Q: A phenylalanine in a loop near the target's C-terminus stands out at this binding site. The target is a plasmid stabilization system protein from Gimesia: MTFRVELSRRAETDIKGIYSYIRKHGPADPNAWKNGLEQKLANLEQFPEACSLAPENDYTREEIRQALYGPFRIVFTIREQRVFVISIRHAARRFLQNDEIDKIK

The starting minibinder is: QSLGEMFLDDIDISLPELIIMLKHFAKDNEFSEESKREIRRLLRRAQRAERAGLGEEATKRVIRDIMKKVAKIRERVNQ

A model of the two together, with the target as the first chain:
């Protein structure tokens, strides 16, 4: 069974922000980072339910999962045969609040 | 400077959140058993710091140091 991976507007904004940050500050190649992220997102098409529960799941109404990509967390939920990517966050960032997760629905 | 360290200048995770994150990492099979043991040691350190009731600046220093060690553990997963 194959899932359709969809990025929220917040997740798209997160990707652009991280890309810009890497371009400005790192010796890391922002294109290599983005390409690896896209591959990781594509891998969610197969077994997204095998991914661990995210920390936000401790207090959210919806089951929230995460996949780890380097120091980043890909935070997502599964709805039927769709993977909704809520946010892409560095591990040093605060957790998402319930109202932030609910708005993405 | 690694990707794991790039965002440590602007840490915004709290100590309670860090504890929750470390609990999740200790159960996450993307990490080796050796890395999980190291994560559990960091978890105990974070829990002791929380119980100690440190001031804001001391708490930030603990979080930064733990996150730096977590970043090194996560780099090994990506290798």
């Amino acid at each position: 069974m194959t899932f359709r991976v969809e990025l929220s507007r917040r997740a798209e904004t997160d990707i652009k922000g991280i890309y810009s940050y890497i371009r400005k500050h790192g010796p890391a190649d922002p294109n290599a980072w983005k390409n690896g992220l896209e591959q990781k997102l594509a891998n969610l098409e197969q077994f997204p339910e095998a991914c661990s529960l995210a920390p936000e799941n401790d207090y959210t109404r919806e089951e929230i999962r995460q996949a780890l990509y380097g120091p980043f967390r890909i935070v997502f939920t599964i709805r039927e045969q769709r993977v909704f990517v809520i946010s892409i966050r560095h591990a040093a960032r605060r957790f998402l609040q319930n109202d932030e997760i609910d708005k993405i629905k | 400077q690694s990707l794991g360290e790039m965002f440590l200048d602007d840490i915004d995770i709290s100590l309670p959140e860090l504890i929750i994150m470390l609990k999740h990492f200790a159960k996450d099979n993307e990490f080796s058993e050796e890395s999980k043991r190291e994560i559990r040691r960091l978890l105990r350190r974070a829990q002791r710091a929380e119980r100690a009731g440190l001031g804001e600046e001391a708490t930030k220093r603990v979080i930064r140091d733990i996150m730096k060690k977590v970043a090194k553990i996560r780099e090994r997963v990506n290798q």

What is the evidence for each mutant?

A: Both the structures and the shifts in binding are computed, with nothing measured. Each mutant is compared with the template, the best design so far.

Q: Does binding rise after M67L?

A: Yes, it is predicted to rise, and this mutant becomes the template. In the binder's last helix, leucine rests against target Ala91 and Ala92 just as methionine does. Its less flexible side chain may suit that small hydrophobic patch.

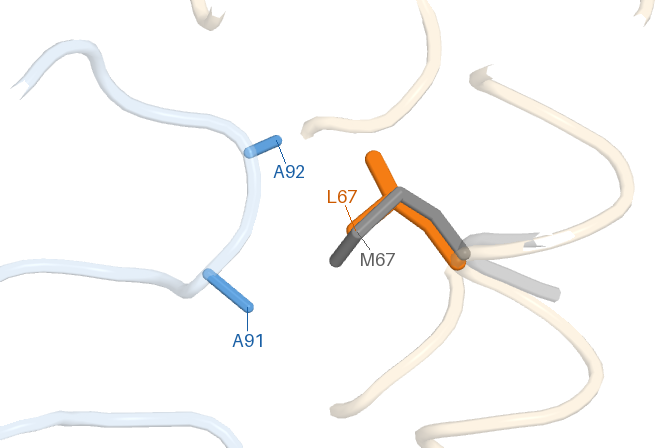
M67L beside target Ala91 and Ala92, with the old side chain gray, the new one orange and target residues blue. These views use one predicted model apiece and draw its polar contacts as dashes; some don't hold up in repeat predictions, and the text doesn't count them.

Q: Where does E17Y/E30D stand against the template?

A: Far behind in predicted binding. Binder Glu17, in helix 2, lies against target Arg94 and Phe95 and hydrogen-bonds to the latter's backbone, while binder Glu30 grazes target Leu68. The mutant cannot be placed reliably, so its contacts are unknown, and neither substitution can be blamed alone.

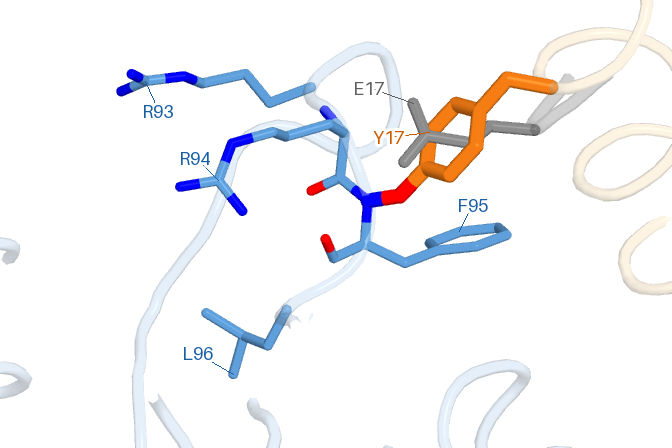
E17Y with target Arg93, Arg94 and Phe95.

Q: Should D10P/M21L go into affinity maturation?

A: Yes; the pair is predicted to boost binding and joins the template. In the binder's loop, Pro10 gives up aspartate's salt bridge to target Arg93 but keeps the backbone hydrogen bond. In helix 2, Leu21 retains methionine's contacts with target Ala91 and Phe95. Proline may steady the loop, though the two effects cannot be separated.

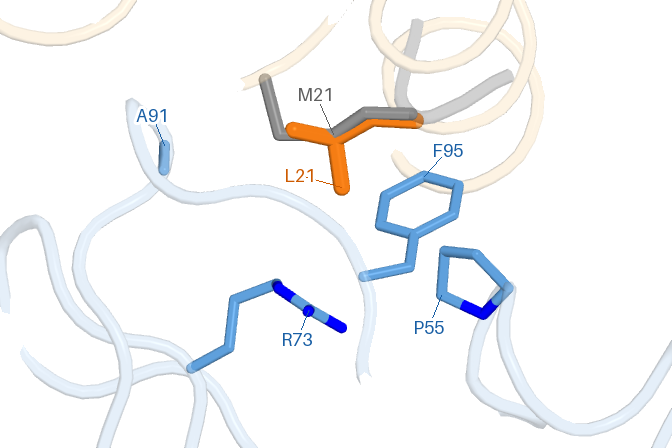
M21L among target Pro55, Arg73, Ala91 and Phe95.

Q: Does L21Y/R74I increase binding?

A: No, modelled binding falls sharply. The new tyrosine still meets target Ala91 and Phe95. In the binder's last helix, Arg74 hydrogen-bonds to the backbone of target Gly70, Pro71 and Phe72, whereas isoleucine only leans on Gly70. Crowding by tyrosine, a poor isoleucine fit or both could be responsible.

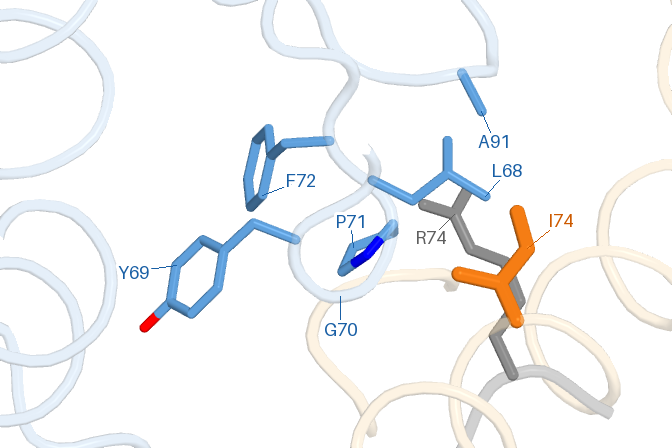
R74I near target Gly70, Pro71 and Phe72.

Q: How does D9E compare with the template?

A: About level in the predictions, so Asp9 stays. Either loop residue hydrogen-bonds to target Arg93 through its own backbone, which may be why side-chain length matters little.

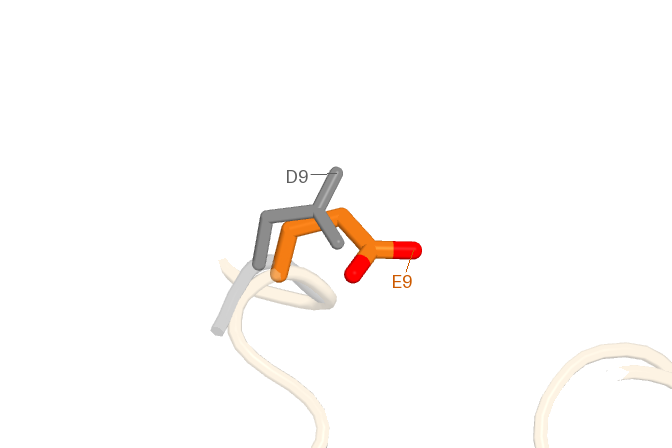
D9E, with no target residue near enough to draw.

Q: Is L8H one to carry forward?

A: No; it is expected to undermine binding. Leu8, in the binder's loop, skims target His90, Ala92 and Arg93, while histidine settles against target Tyr21. Neighboring binder Phe7 loses target Ile18, Tyr21 and Ile22, suggesting a rearrangement that costs hydrophobic packing despite new contacts elsewhere.

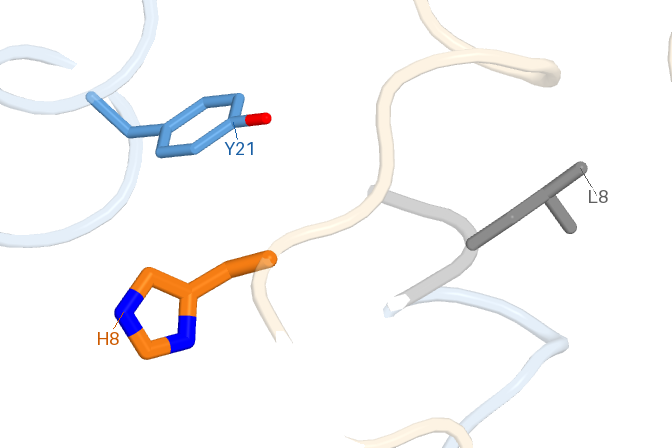
L8H beside target Tyr21, with the old binder overlaid on the new pose.

Q: Does binding improve with E30V?

A: No, the predicted drop is large. In this template, binder loop residue Glu30 forms a salt bridge with target Lys40, lies against target Leu68 and hydrogen-bonds to its backbone. Valine hardly reaches Leu68, so glutamate's length and charge probably both count.

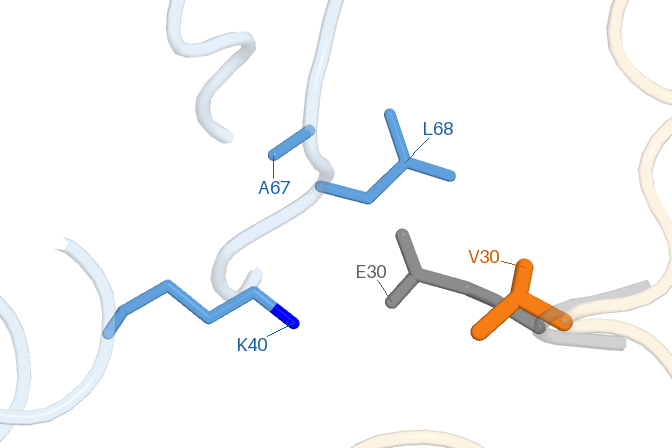
E30V with target Lys40, Ala67 and Leu68.

Q: Where does G4L rank?

A: Behind the template, as modelled. This helix 1 position keeps its backbone hydrogen bond to target His90, and leucine adds packing against target Pro71 and His90. Binder Leu21 loses target Ala91, but the contacts offer no clear explanation.

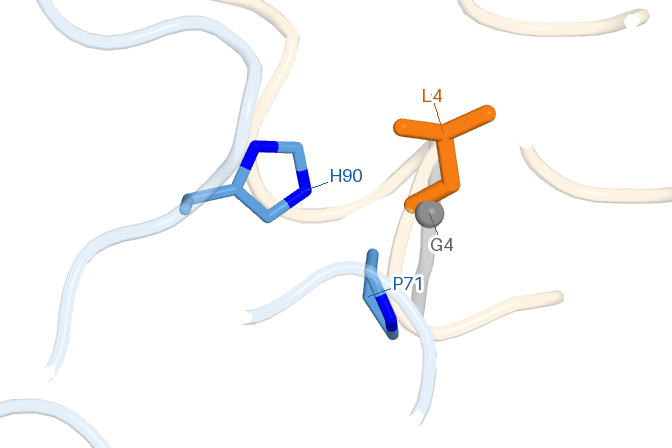
G4L beside target Pro71 and His90.

Q: Does L21F belong in the maturation round?

A: No; it is predicted to weaken binding greatly. Phenylalanine keeps leucine's contacts with target Ala91 and Phe95 and reaches target Arg73, but binder Phe31 loses target Leu68. The ring may be too bulky here.

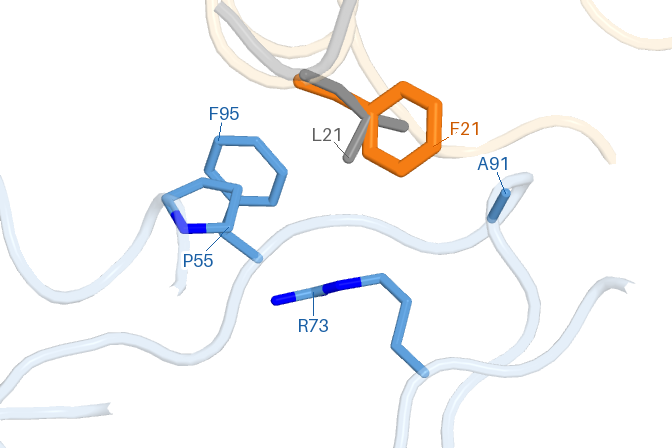
L21F among target Pro55, Arg73, Ala91 and Phe95.

Q: Does binding go up with F7L?

A: No, computed binding stays roughly flat, and Phe7 remains. Leucine at this helix 1 position loses target Ile18 and Ile22 but holds target Tyr21, Phe72 and His90, plus the backbone bond to Arg93. That appears to suffice.

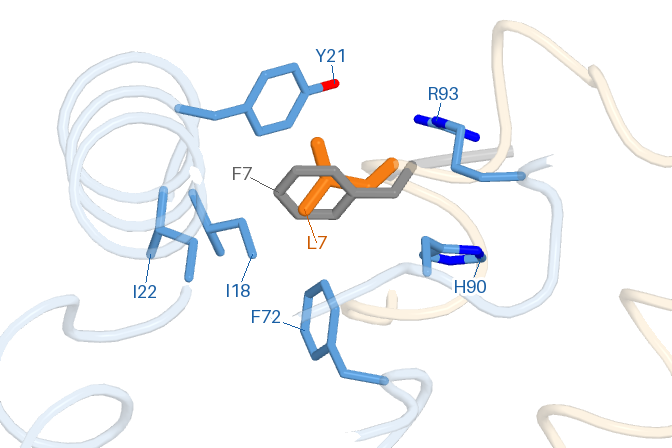
F7L with target Ile18, Tyr21, Ile22, Phe72 and His90.

Q: Where does D28F stand?

A: Behind the template in predicted binding. Binder loop residue Asp28 only brushes target Ser52 and Leu68, and phenylalanine presses against both. However, binder Phe31 loses Leu68, among other lost contacts, so the new ring may displace existing packing.

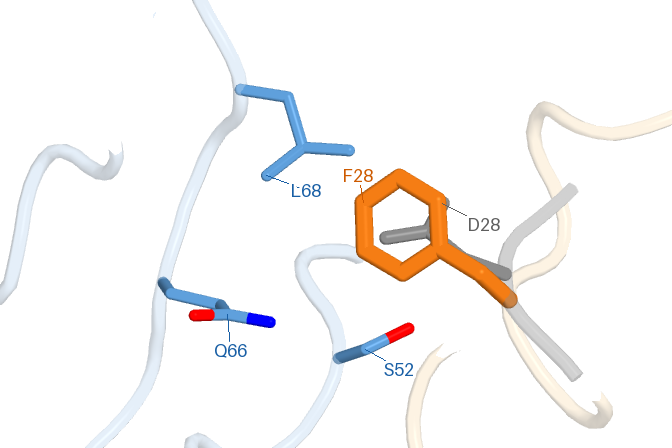
D28F near target Ser52, Gln66 and Leu68.

Q: Should H24Y be adopted?

A: No; it lowers modelled binding. His24, in binder helix 2, hydrogen-bonds to the backbone of target Leu53 and rests on Pro55. Tyrosine touches target Leu53, Ala54 and Pro55 and bonds to Asp58, but gives up the backbone bond, which may be worth more.

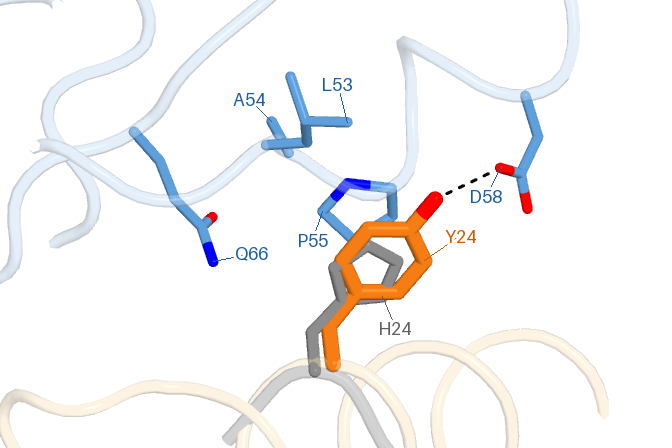
H24Y with target Leu53, Ala54, Pro55 and Asp58.

Q: Does binding rise after P10N/I13E?

A: No, it is predicted to fall steeply. These binder loop positions keep their backbone bonds to target Arg93 and Ala92, respectively. Glutamate puts a charge against Ala92 where isoleucine offers a nonpolar surface, and asparagine may loosen the loop. Either could contribute.

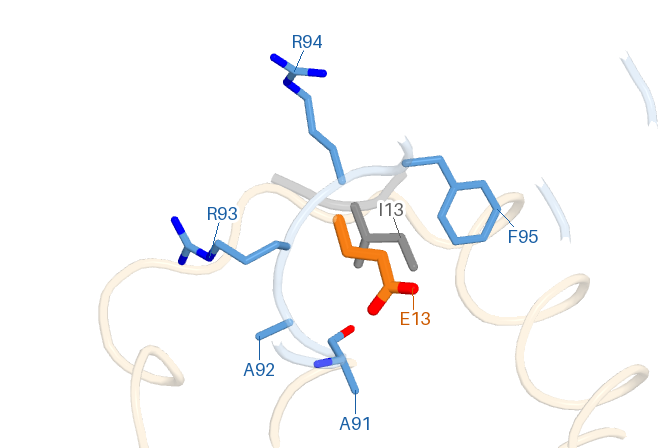
I13E beside target Ala91 through Phe95.

Q: How does R74M stand relative to the template?

A: Far ahead in the predictions, and it becomes the template. Methionine trades arginine's hydrogen bonds to the target backbone for packing on target Ala91, while keeping Pro71. Binder Glu75 also gains target Gly70, and binder His24 bonds to target Asp58. A flexible nonpolar chain plausibly fits here without the cost of burying a charge. The earlier isoleucine is branched and comes paired with L21Y, so it is no clean comparison.

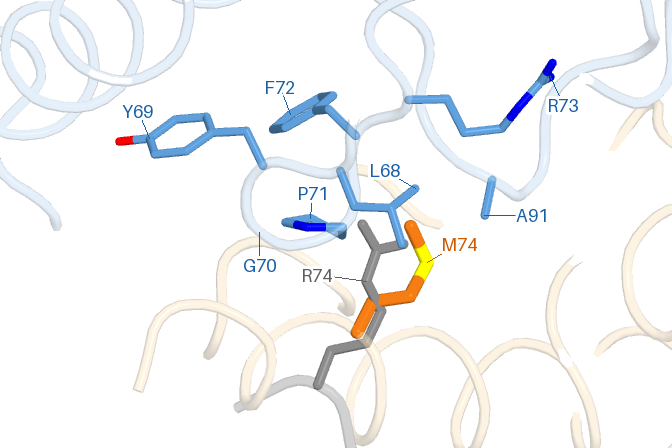
R74M among target Gly70, Pro71, Phe72 and Ala91.

Q: On this template, should L21F go forward?

A: No; it is expected to reduce binding. Binder Leu21 now touches only target Phe95. Phenylalanine adds target Arg73 and Ala91, but binder Ile20, His24 and Asp28 lose target Pro55, Ala54 and Ser52, respectively. Again, bulk seems to disturb neighboring contacts.

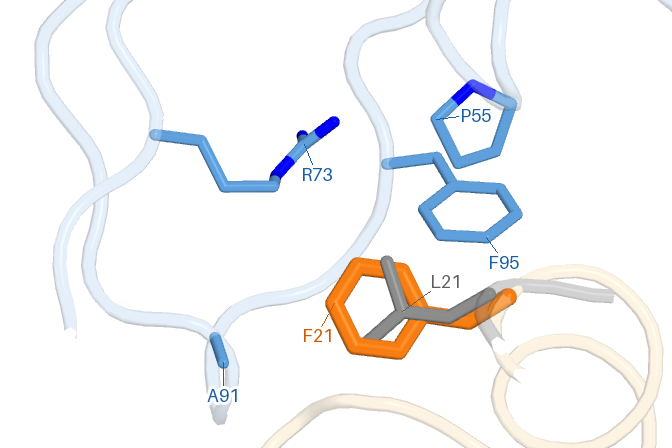
L21F with target Pro55, Arg73, Ala91 and Phe95.

Q: Does N78D raise binding?

A: No, predicted binding is about unchanged, and the template stands. Near the binder's C-terminus, Asn78 makes glancing contact with target Lys40 and Leu68 through Gly70. Aspartate gains a salt bridge to Lys40 and a hydrogen bond to Gly70's backbone, perhaps offset by the cost of shedding water.

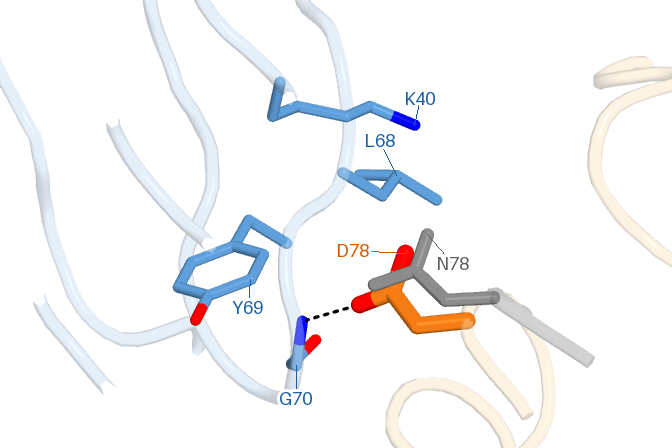
N78D near target Lys40, Leu68, Tyr69 and Gly70.

Q: Which design is best overall?

A: The one carrying D10P/M21L/M67L/R74M, predicted to bind far better than the start, with a confidently modelled interface: QSLGEMFLDPIDISLPELIILLKHFAKDNEFSEESKREIRRLLRRAQRAERAGLGEEATKRVIRDILKKVAKIMERVNQ

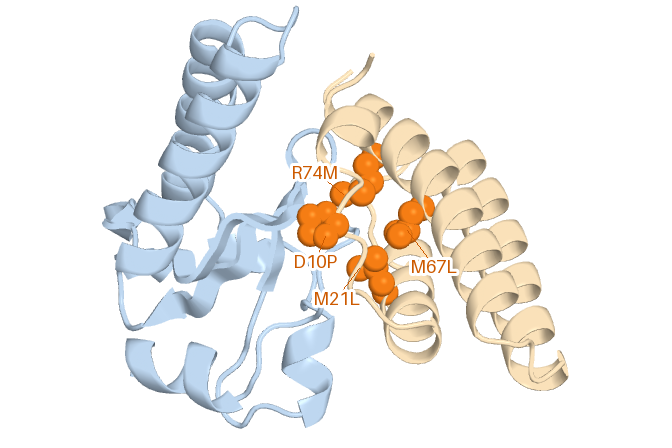
The final complex, with the target pale blue, the binder pale orange and side chains that differ from the start as orange spheres.

Q: What does this target want from a binder?

A: The predictions favor moderately sized nonpolar side chains: binder Met74 against target Pro71 and Ala91, Leu67 against Ala92, and Leu21 against Phe95. Binder position 7 accepts phenylalanine or leucine beside target Tyr21 and Phe72. The following binder loop holds target Ala92 and Arg93 through backbone bonds, with Pro10 and Ile13 preferred, though only paired substitutions support those choices.

Among polar contacts, they favor binder Glu30 by target Lys40 and binder His24 by target Leu53 and Asp58. Binder Glu17 also seems worth keeping, although it is never changed alone. They disfavor aromatic rings at binder positions 21 and 28, tyrosine at 24, leucine at 4, histidine at 8 and valine at 30. Extra contacts from a larger side chain often come at the expense of packing elsewhere.